The target is a HicA family toxin of a type II toxin-antitoxin system from Acidobacteriota, possibly a single domain of it.

Target sequence: MSKCEKLLAKAKGSTNNFRFADLCKLAECYGWDLKNQEGSHRIYKNAELDVTHGCRQTFQNENGKAKPYQVKQLLSAIEHLEVKNEK

Starting nanobody, numbered sequentially along the chain: QVQLQESGGGLVQPGGSLRLSCAASGFTSPIFFERWYRQAPGEEREFVAFIILSSGTTNYADSVKGRFTISRDNGKNTLYLQMNSLKPEDTAVYFCVARDDDARTSWGQGTQVTVSS

Folding the sequences together gives this model.
């Protein structure tokens, strides 16, 4: 299992106490690119998705931790990415 | 890091086909994800297709779905884009992009595709 796939599995196992850096790395693995930073917020975009399927992701750094709902949002967007290609 | 070399571009009539290749070399980390992008003159780069190497998952822009097929020969470390039913609006420089297992991105130099009668 690749490093990127291990991060995905970790996030699916628990969204609580997920590290902010790991959330950013997970998004980067699956095609999100950092577009802007505003204080503790990072804005990521993935050109492979439209606005209704999680193209834009905003992550907040809370003392090195990710917010669980933002982890859940990214997981949902990755799911849309994978389902779009299934027959 | 990873070096990417595109080839297979050219001039083709509407309705024609081309197959683009992207040979990858110089890895320090396994490639996880590969993409094709394109850029027409005066336009921003546009996503075309991607492939995740370990799962074989693919995705396409709506504008090319059903006409273009992304694939990879892992033995040759070569990414392909089969382009069928080409239209004038497909005219662009096509870039391959690789993202490795450390999320590092490498771009190819691009290959020109021109669809004109």
């Amino acid at each position: 299992m690749s490093k990127c796939e291990k991060l995905l599995a970790k996030a699916k196992g628990s969204t609580n106490n997920f590290r902010f850096a790991d959330l950013c790395k997970l998004a980067e693995c699956y095609g999100w690119d950092l577009k802007n930073q505003e204080g503790s917020h990072r804005i990521y975009k993935n050109a492979e998705l439209d606005v209704t399927h999680g193209c834009r992701q905003t992550f907040q750094n809370e003392n090195g931790k990710a917010k669980p709902y933002q982890v859940k949002q990214l997981l949902s967007a990755i799911e849309h990415l994978e389902v779009k290609n299934e027959k | 890091q990873v070096q990417l070399q595109e080839s297979g571009g050219g001039l083709v009539q509407p309705g024609g086909s081309l197959r683009l290749s992207c040979a990858a070399s110089g890895f320090t980390s396994p490639i996880f994800f590969e993409r094709w992008y394109r850029q027409a003159p005066g336009e921003e780069r546009e996503f075309v297709a991607f492939i995740i190497l370990s799962s074989g998952t693919t995705n396409y822009a709506d504008s090319v779905k059903g006409r273009f097929t992304i694939s990879r020969d892992n033995g040759k470390n070569t990414l392909y884009l089969q382009m069928n039913s080409l239209k004038p609006e497909d005219t662009a420089v096509y870039f391959c992009v690789a993202r490795d297992d450390d999320a590092r991105t490498s771009w190819g130099q691009g290959t020109q595709v021109t669809v004109s009668s």

All structures and effects on binding described here come from computation, not from experiment.

The starting nanobody serves as the template for F32G, which removes a CDR1 ring that rests against target C4, E5, C29 and Y30. The variant comes out behind in the prediction and cannot be placed reliably on the toxin. Glycine probably leaves bare a surface that the large nonpolar ring covered.

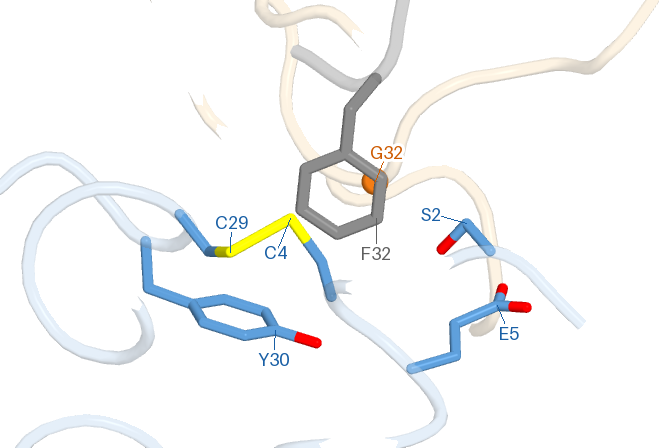
F32G near target S2, C4, E5, C29 and Y30, with the old side chain in gray, the new one in orange and target residues in blue. Here and below, any dashes link polar atoms that lie close in one sampled model; the description keeps to bonds found in a majority of the models.

N59S/R99Q alters two loops. In CDR2, N59 touches target K84 and N85; in CDR3, R99 hydrogen-bonds to the backbone of target E28 and W32 and forms a salt bridge with D33. The calculation disfavors the pair and leaves its position uncertain. Glutamine lacks arginine's charge and reach, although N59S may also contribute.

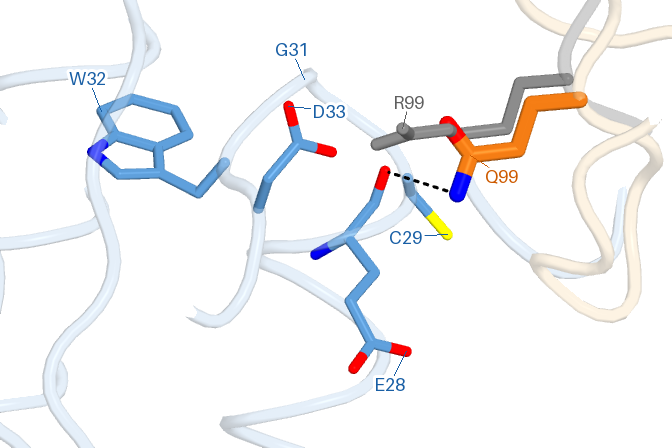
R99Q with target E28, C29, G31, W32 and D33.

T58S/R99W replaces the same arginine along with CDR2 T58, whose backbone hydrogen-bonds to target N85. By the model, this variant is less likely to bind, and no dependable arrangement emerges. Serine retains the backbone groups but tryptophan cannot form a salt bridge, making position 99 the likelier cause.

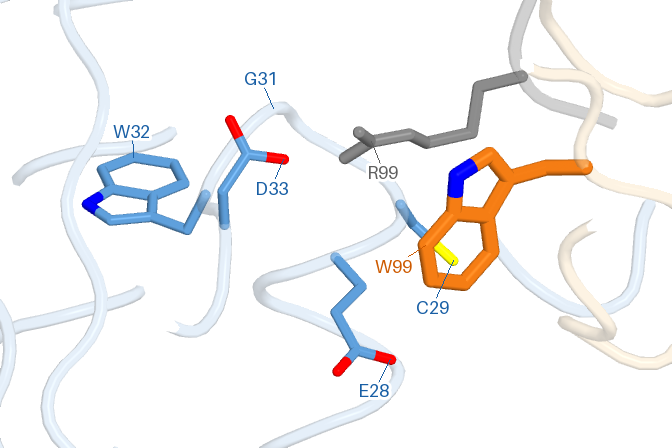
R99W beside target E28, C29, G31, W32 and D33.

In F33Q/E34M, both mutations fall in CDR1, where F33 lies against target Y30 and G31 and E34 has no persistent contact. The prediction puts the variant behind the template, without settling on a binding mode. Exchanging a flat ring for a flexible amide may weaken the packing, but the mutations are not separated.

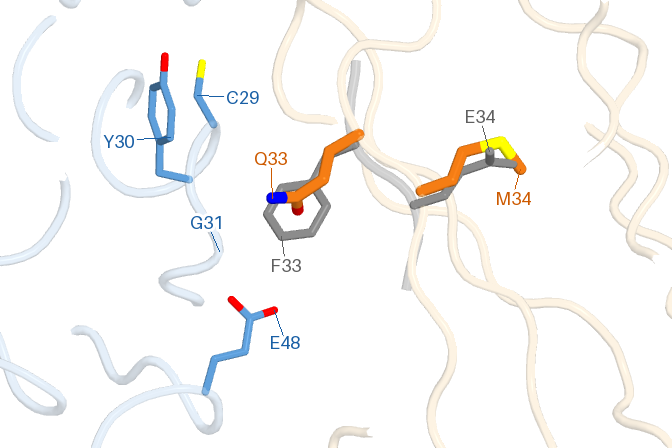
F33Q/E34M with target C29, Y30, G31 and E48.

D101E lengthens a CDR3 side chain by one methylene. D101 sits against target S2 and K3 and hydrogen-bonds to the backbone of K3 and C4. The mutation is disfavored by the calculation, and the complex is poorly defined. Since the charge is unchanged, geometry probably matters: a short carboxylate is well suited to accepting hydrogen bonds from backbone amides at the start of a helix.

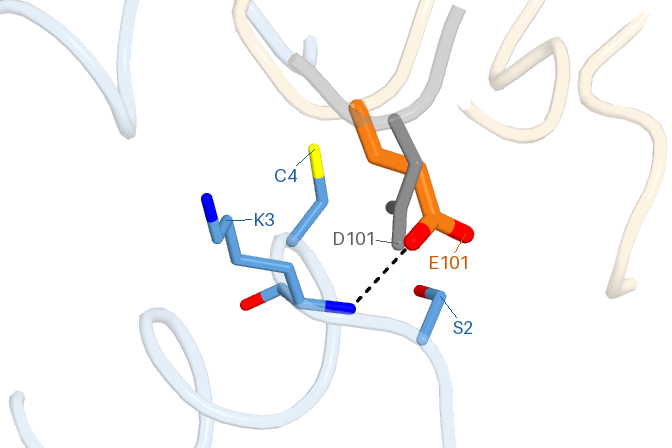
D101E next to target S2, K3 and C4.

F33I/F50H replaces the CDR1 ring on target Y30 and G31 and a CDR2 ring that touches target E48 and L81. The model makes binding less likely and offers no trustworthy placement. Isoleucine lacks a flat face and histidine is more polar than phenylalanine, so either could loosen the nonpolar contact.

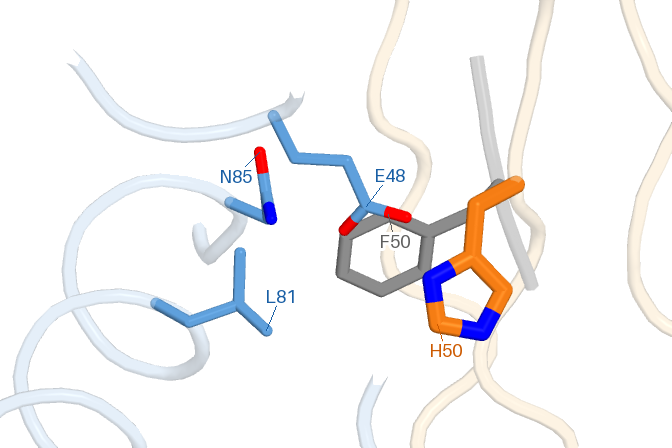
F50H with target E48, L81 and N85.

S54N changes a CDR2 serine that hydrogen-bonds to target E5. The variant comes out about level in the prediction, and the template is kept. Asparagine preserves the bond and also leans against E5, suggesting that either small polar residue serves here.

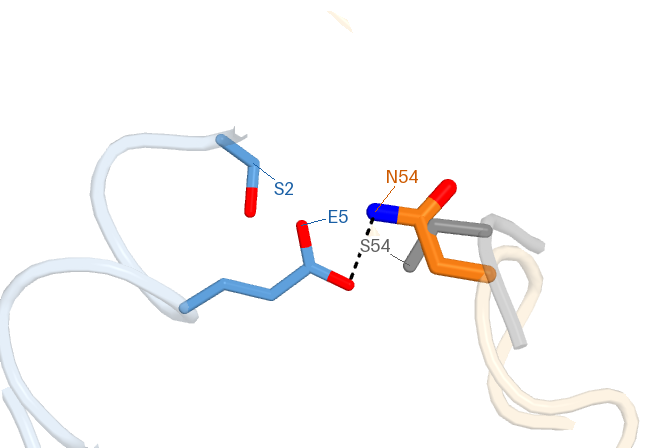
S54N near target S2 and E5.

T57G/D101Y removes a CDR2 side chain touching target E82 and N85, together with the aspartate bonded to the backbone of target K3 and C4. The calculation disfavors the variant, and its orientation is unresolved. Losing the aspartate may be sufficient, as with D101E, though glycine could also loosen CDR2.

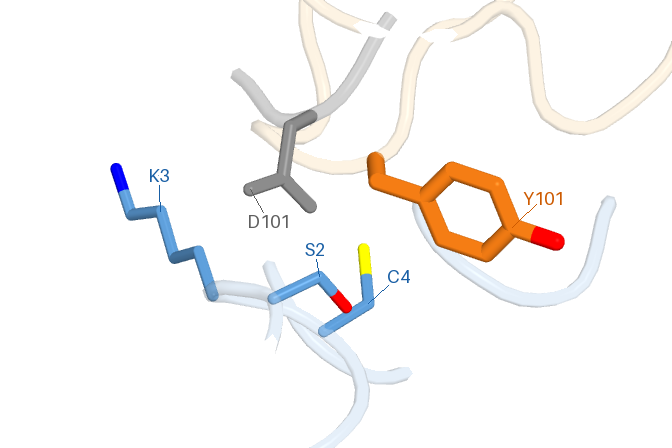
D101Y beside target S2, K3 and C4.

I52L/T58I modifies CDR2, where I52 contacts target Y30 and the T58 backbone bonds to target N85. This pair comes out ahead in the prediction and becomes the template. L52 stays on Y30, while I58 only grazes N85. Elsewhere, nanobody R35 gains a hydrogen bond to the target G31 backbone and packing against E48, and nanobody S54 settles against target E5. A subtle reseating of the binder may explain the gain, which cannot be assigned to either mutation alone.

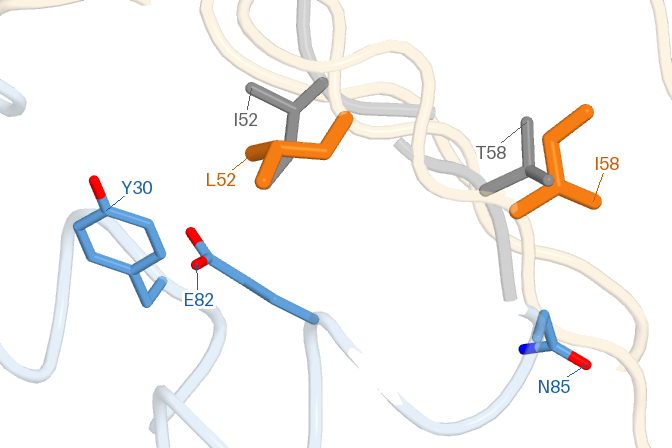
I52L/T58I with target Y30, E82 and N85.

R35Y/R99Y replaces two arginines that both form salt bridges with target D33. R35, in CDR1, also pairs with target E48 and bonds to the G31 backbone, while R99 bonds to the backbone of target E28 and W32. The variant is far less likely to bind, by the model, and has no reliable position. Neutral rings presumably cannot replace positive charge against this acidic patch.

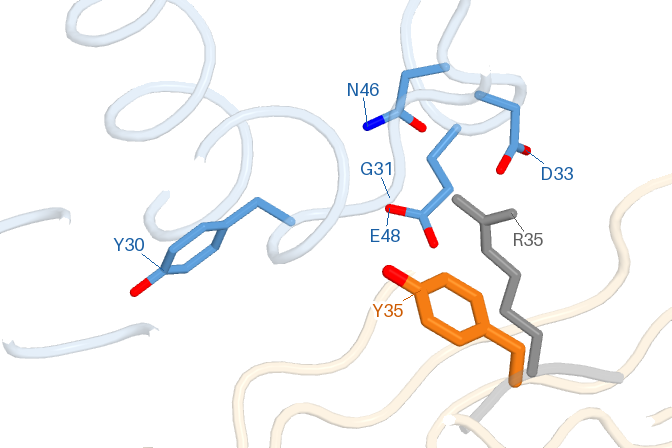
R35Y, laid onto the earlier design's pose, with target Y30, G31, D33, N46 and E48.

N59I puts a branched hydrocarbon in place of the CDR2 amide touching target K84 and N85. The calculation strongly favors it, and it is carried forward. I59 lies against target E48 and K84, and framework F47 gains contact with target A47, while nanobody T57 loses contact with target E82. Isoleucine probably suits the nonpolar stems of the glutamate and lysine side chains, which offer packing surface despite their charged tips.

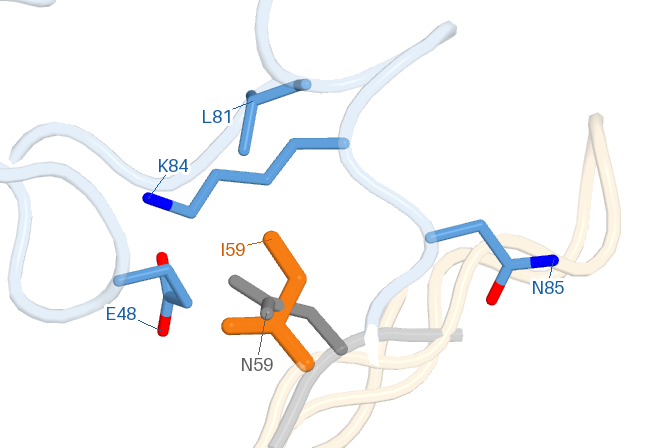
N59I among target E48, L81, K84 and N85.

E34M/T57A changes E34, still without a lasting contact, and T57, which now hydrogen-bonds to the target L81 backbone. The variant comes out ahead in the prediction, and both mutations join the template. M34 makes no persistent contact either, whereas A57 rests on target E82. Nanobody L52 also reaches E82, nanobody S55 bonds to its backbone, and I58 trades its backbone bond to target N85 for one to the K84 backbone. The smaller residue at 57 may let CDR2 seat more closely, although an indirect effect of M34 is possible.

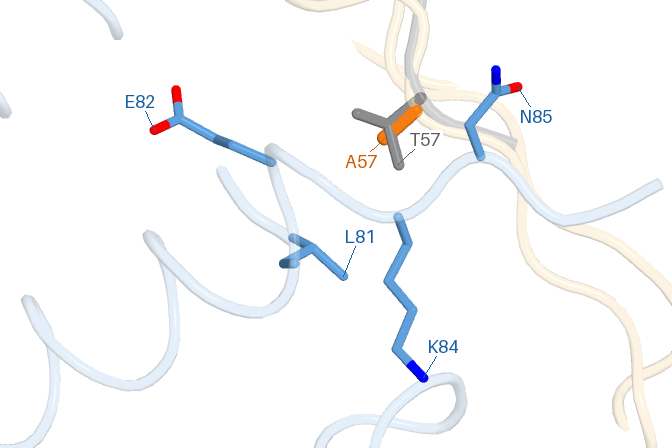
T57A with target L81, E82, K84 and N85.

S55A removes a CDR2 hydroxyl from a residue that touches target E82 and hydrogen-bonds to its backbone. The calculation shows essentially no preference, so the template retains serine. Alanine keeps the contact without the bond, implying that this hydrogen bond adds little.

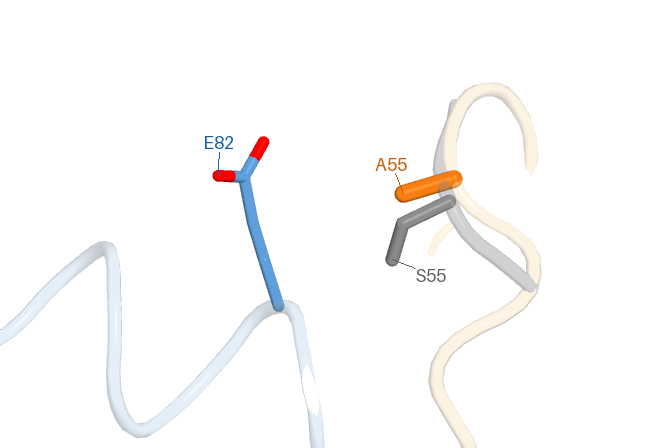
S55A next to target E82.

F33R/S54R introduces arginines at F33, now against target C29, Y30 and G31, and at S54, which touches target E5. The variant falls far behind in the prediction. The nanobody adopts a different pose, in which R33 forms salt bridges with target E48 and E86 and R54 has no stable partner. The new ion pairs apparently do not make up for the original fit.

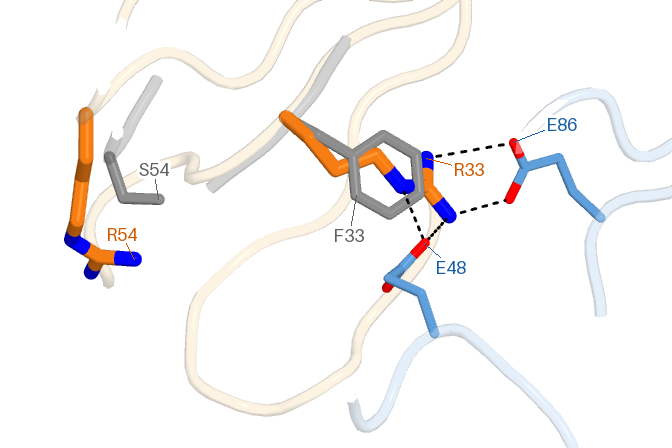
F33R/S54R, with the old binder laid onto the new pose, near target E48 and E86.

F33S/R99T shortens both the ring on target C29, Y30 and G31 and the arginine linked to target E28, W32 and D33. By the model, binding is much less likely. S33 bonds to the target C29 backbone, but T99 merely brushes E28 and C29. Nanobody A103 gains contact with target K25, while R35 loses its links to target G31 and E48, and S54 its packing against target E5. The short side chains probably leave the central interface underfilled and short of positive charge.

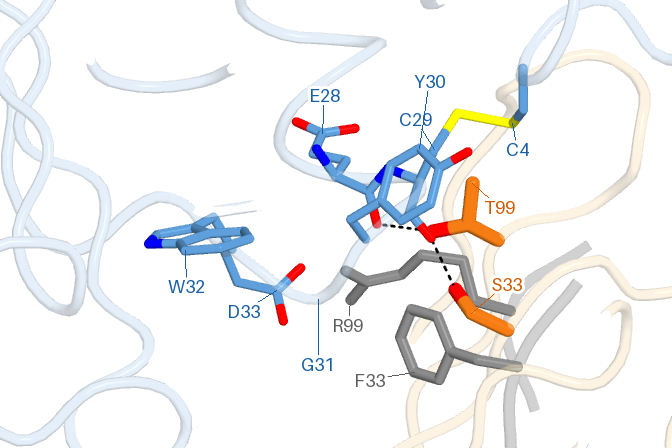
F33S/R99T with target C4, E28, C29, Y30, G31, W32 and D33.

R35G/D100Q removes the arginine that engages target G31, D33 and E48 and neutralizes a CDR3 aspartate in marginal contact with target C4. The calculation strongly disfavors the variant and finds no convincing complex. Loss of the R35 salt bridges is the more plausible cause, though D100Q is not tested alone.

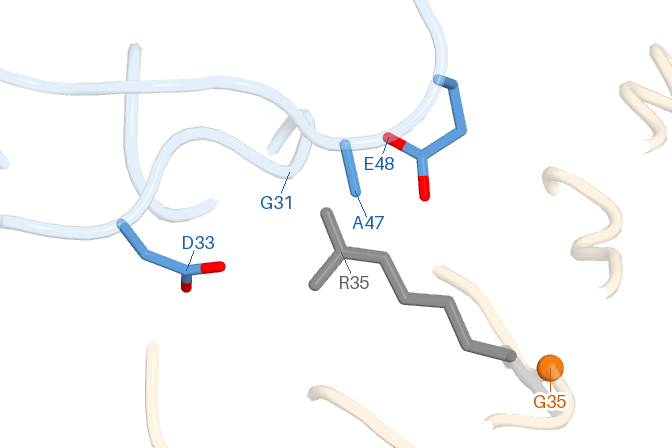
R35G, laid onto the earlier design's pose, with target G31, D33, A47 and E48.

A57N enlarges the CDR2 alanine resting on target E82. It comes out behind in the prediction and is not retained. N57 touches target L81 and bonds to the backbone of L81 and V83, but the nanobody loses the S55 bond to target E82, the I58 bond to target K84 and the S54 packing against target E5. Like the earlier threonine, a polar side chain here may secure local hydrogen bonds at the expense of its neighbors.

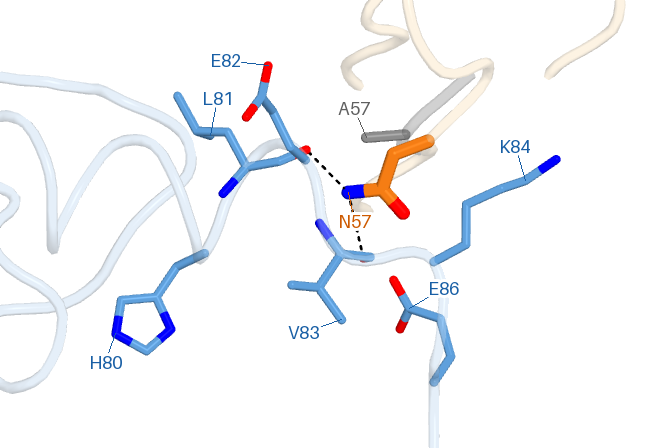
A57N with target H80, L81, E82, V83, K84 and E86.

The best design carries E34M/I52L/T57A/T58I/N59I and comes out far ahead of the start in the prediction, with a confidently modelled interface.

Final sequence: QVQLQESGGGLVQPGGSLRLSCAASGFTSPIFFMRWYRQAPGEEREFVAFILLSSGAIIYADSVKGRFTISRDNGKNTLYLQMNSLKPEDTAVYFCVARDDDARTSWGQGTQVTVSS

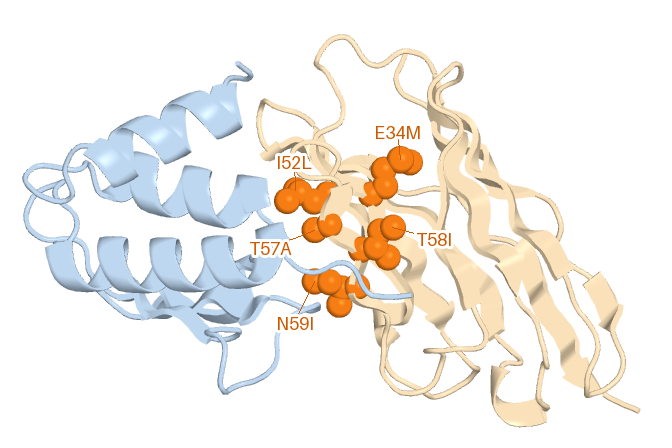
The whole final complex, with the target in pale blue, the binder in pale orange and side chains that differ from the start as orange spheres.

For this target, the predictions favor nanobody aromatics at 32 and 33, covering target C29 and Y30, and arginines at 35 and 99, facing target D33, E48 and nearby backbone carbonyls. At 101 they favor a short aspartate against the backbone of target K3 and C4. Of these, only 32 and 101 are tested singly. Nanobody F50 on target E48 and L81 is retained, as is the untested salt bridge from nanobody D102 to target K3.

Along the toxin's C-terminal stretch, the predictions favor a nonpolar CDR2, most clearly isoleucine at 59 between target E48 and K84, with alanine at 57 and, as a pair, leucine at 52 and isoleucine at 58. In the final model, I58 bonds to the backbone of target K84 and E86, and framework Y60 and K65 also engage E86. Positions 54 and 55 tolerate the conservative mutations tried. The changes to avoid, by the model, are removing the central rings or arginines, lengthening D101, and adding polar contacts that displace the surrounding fit.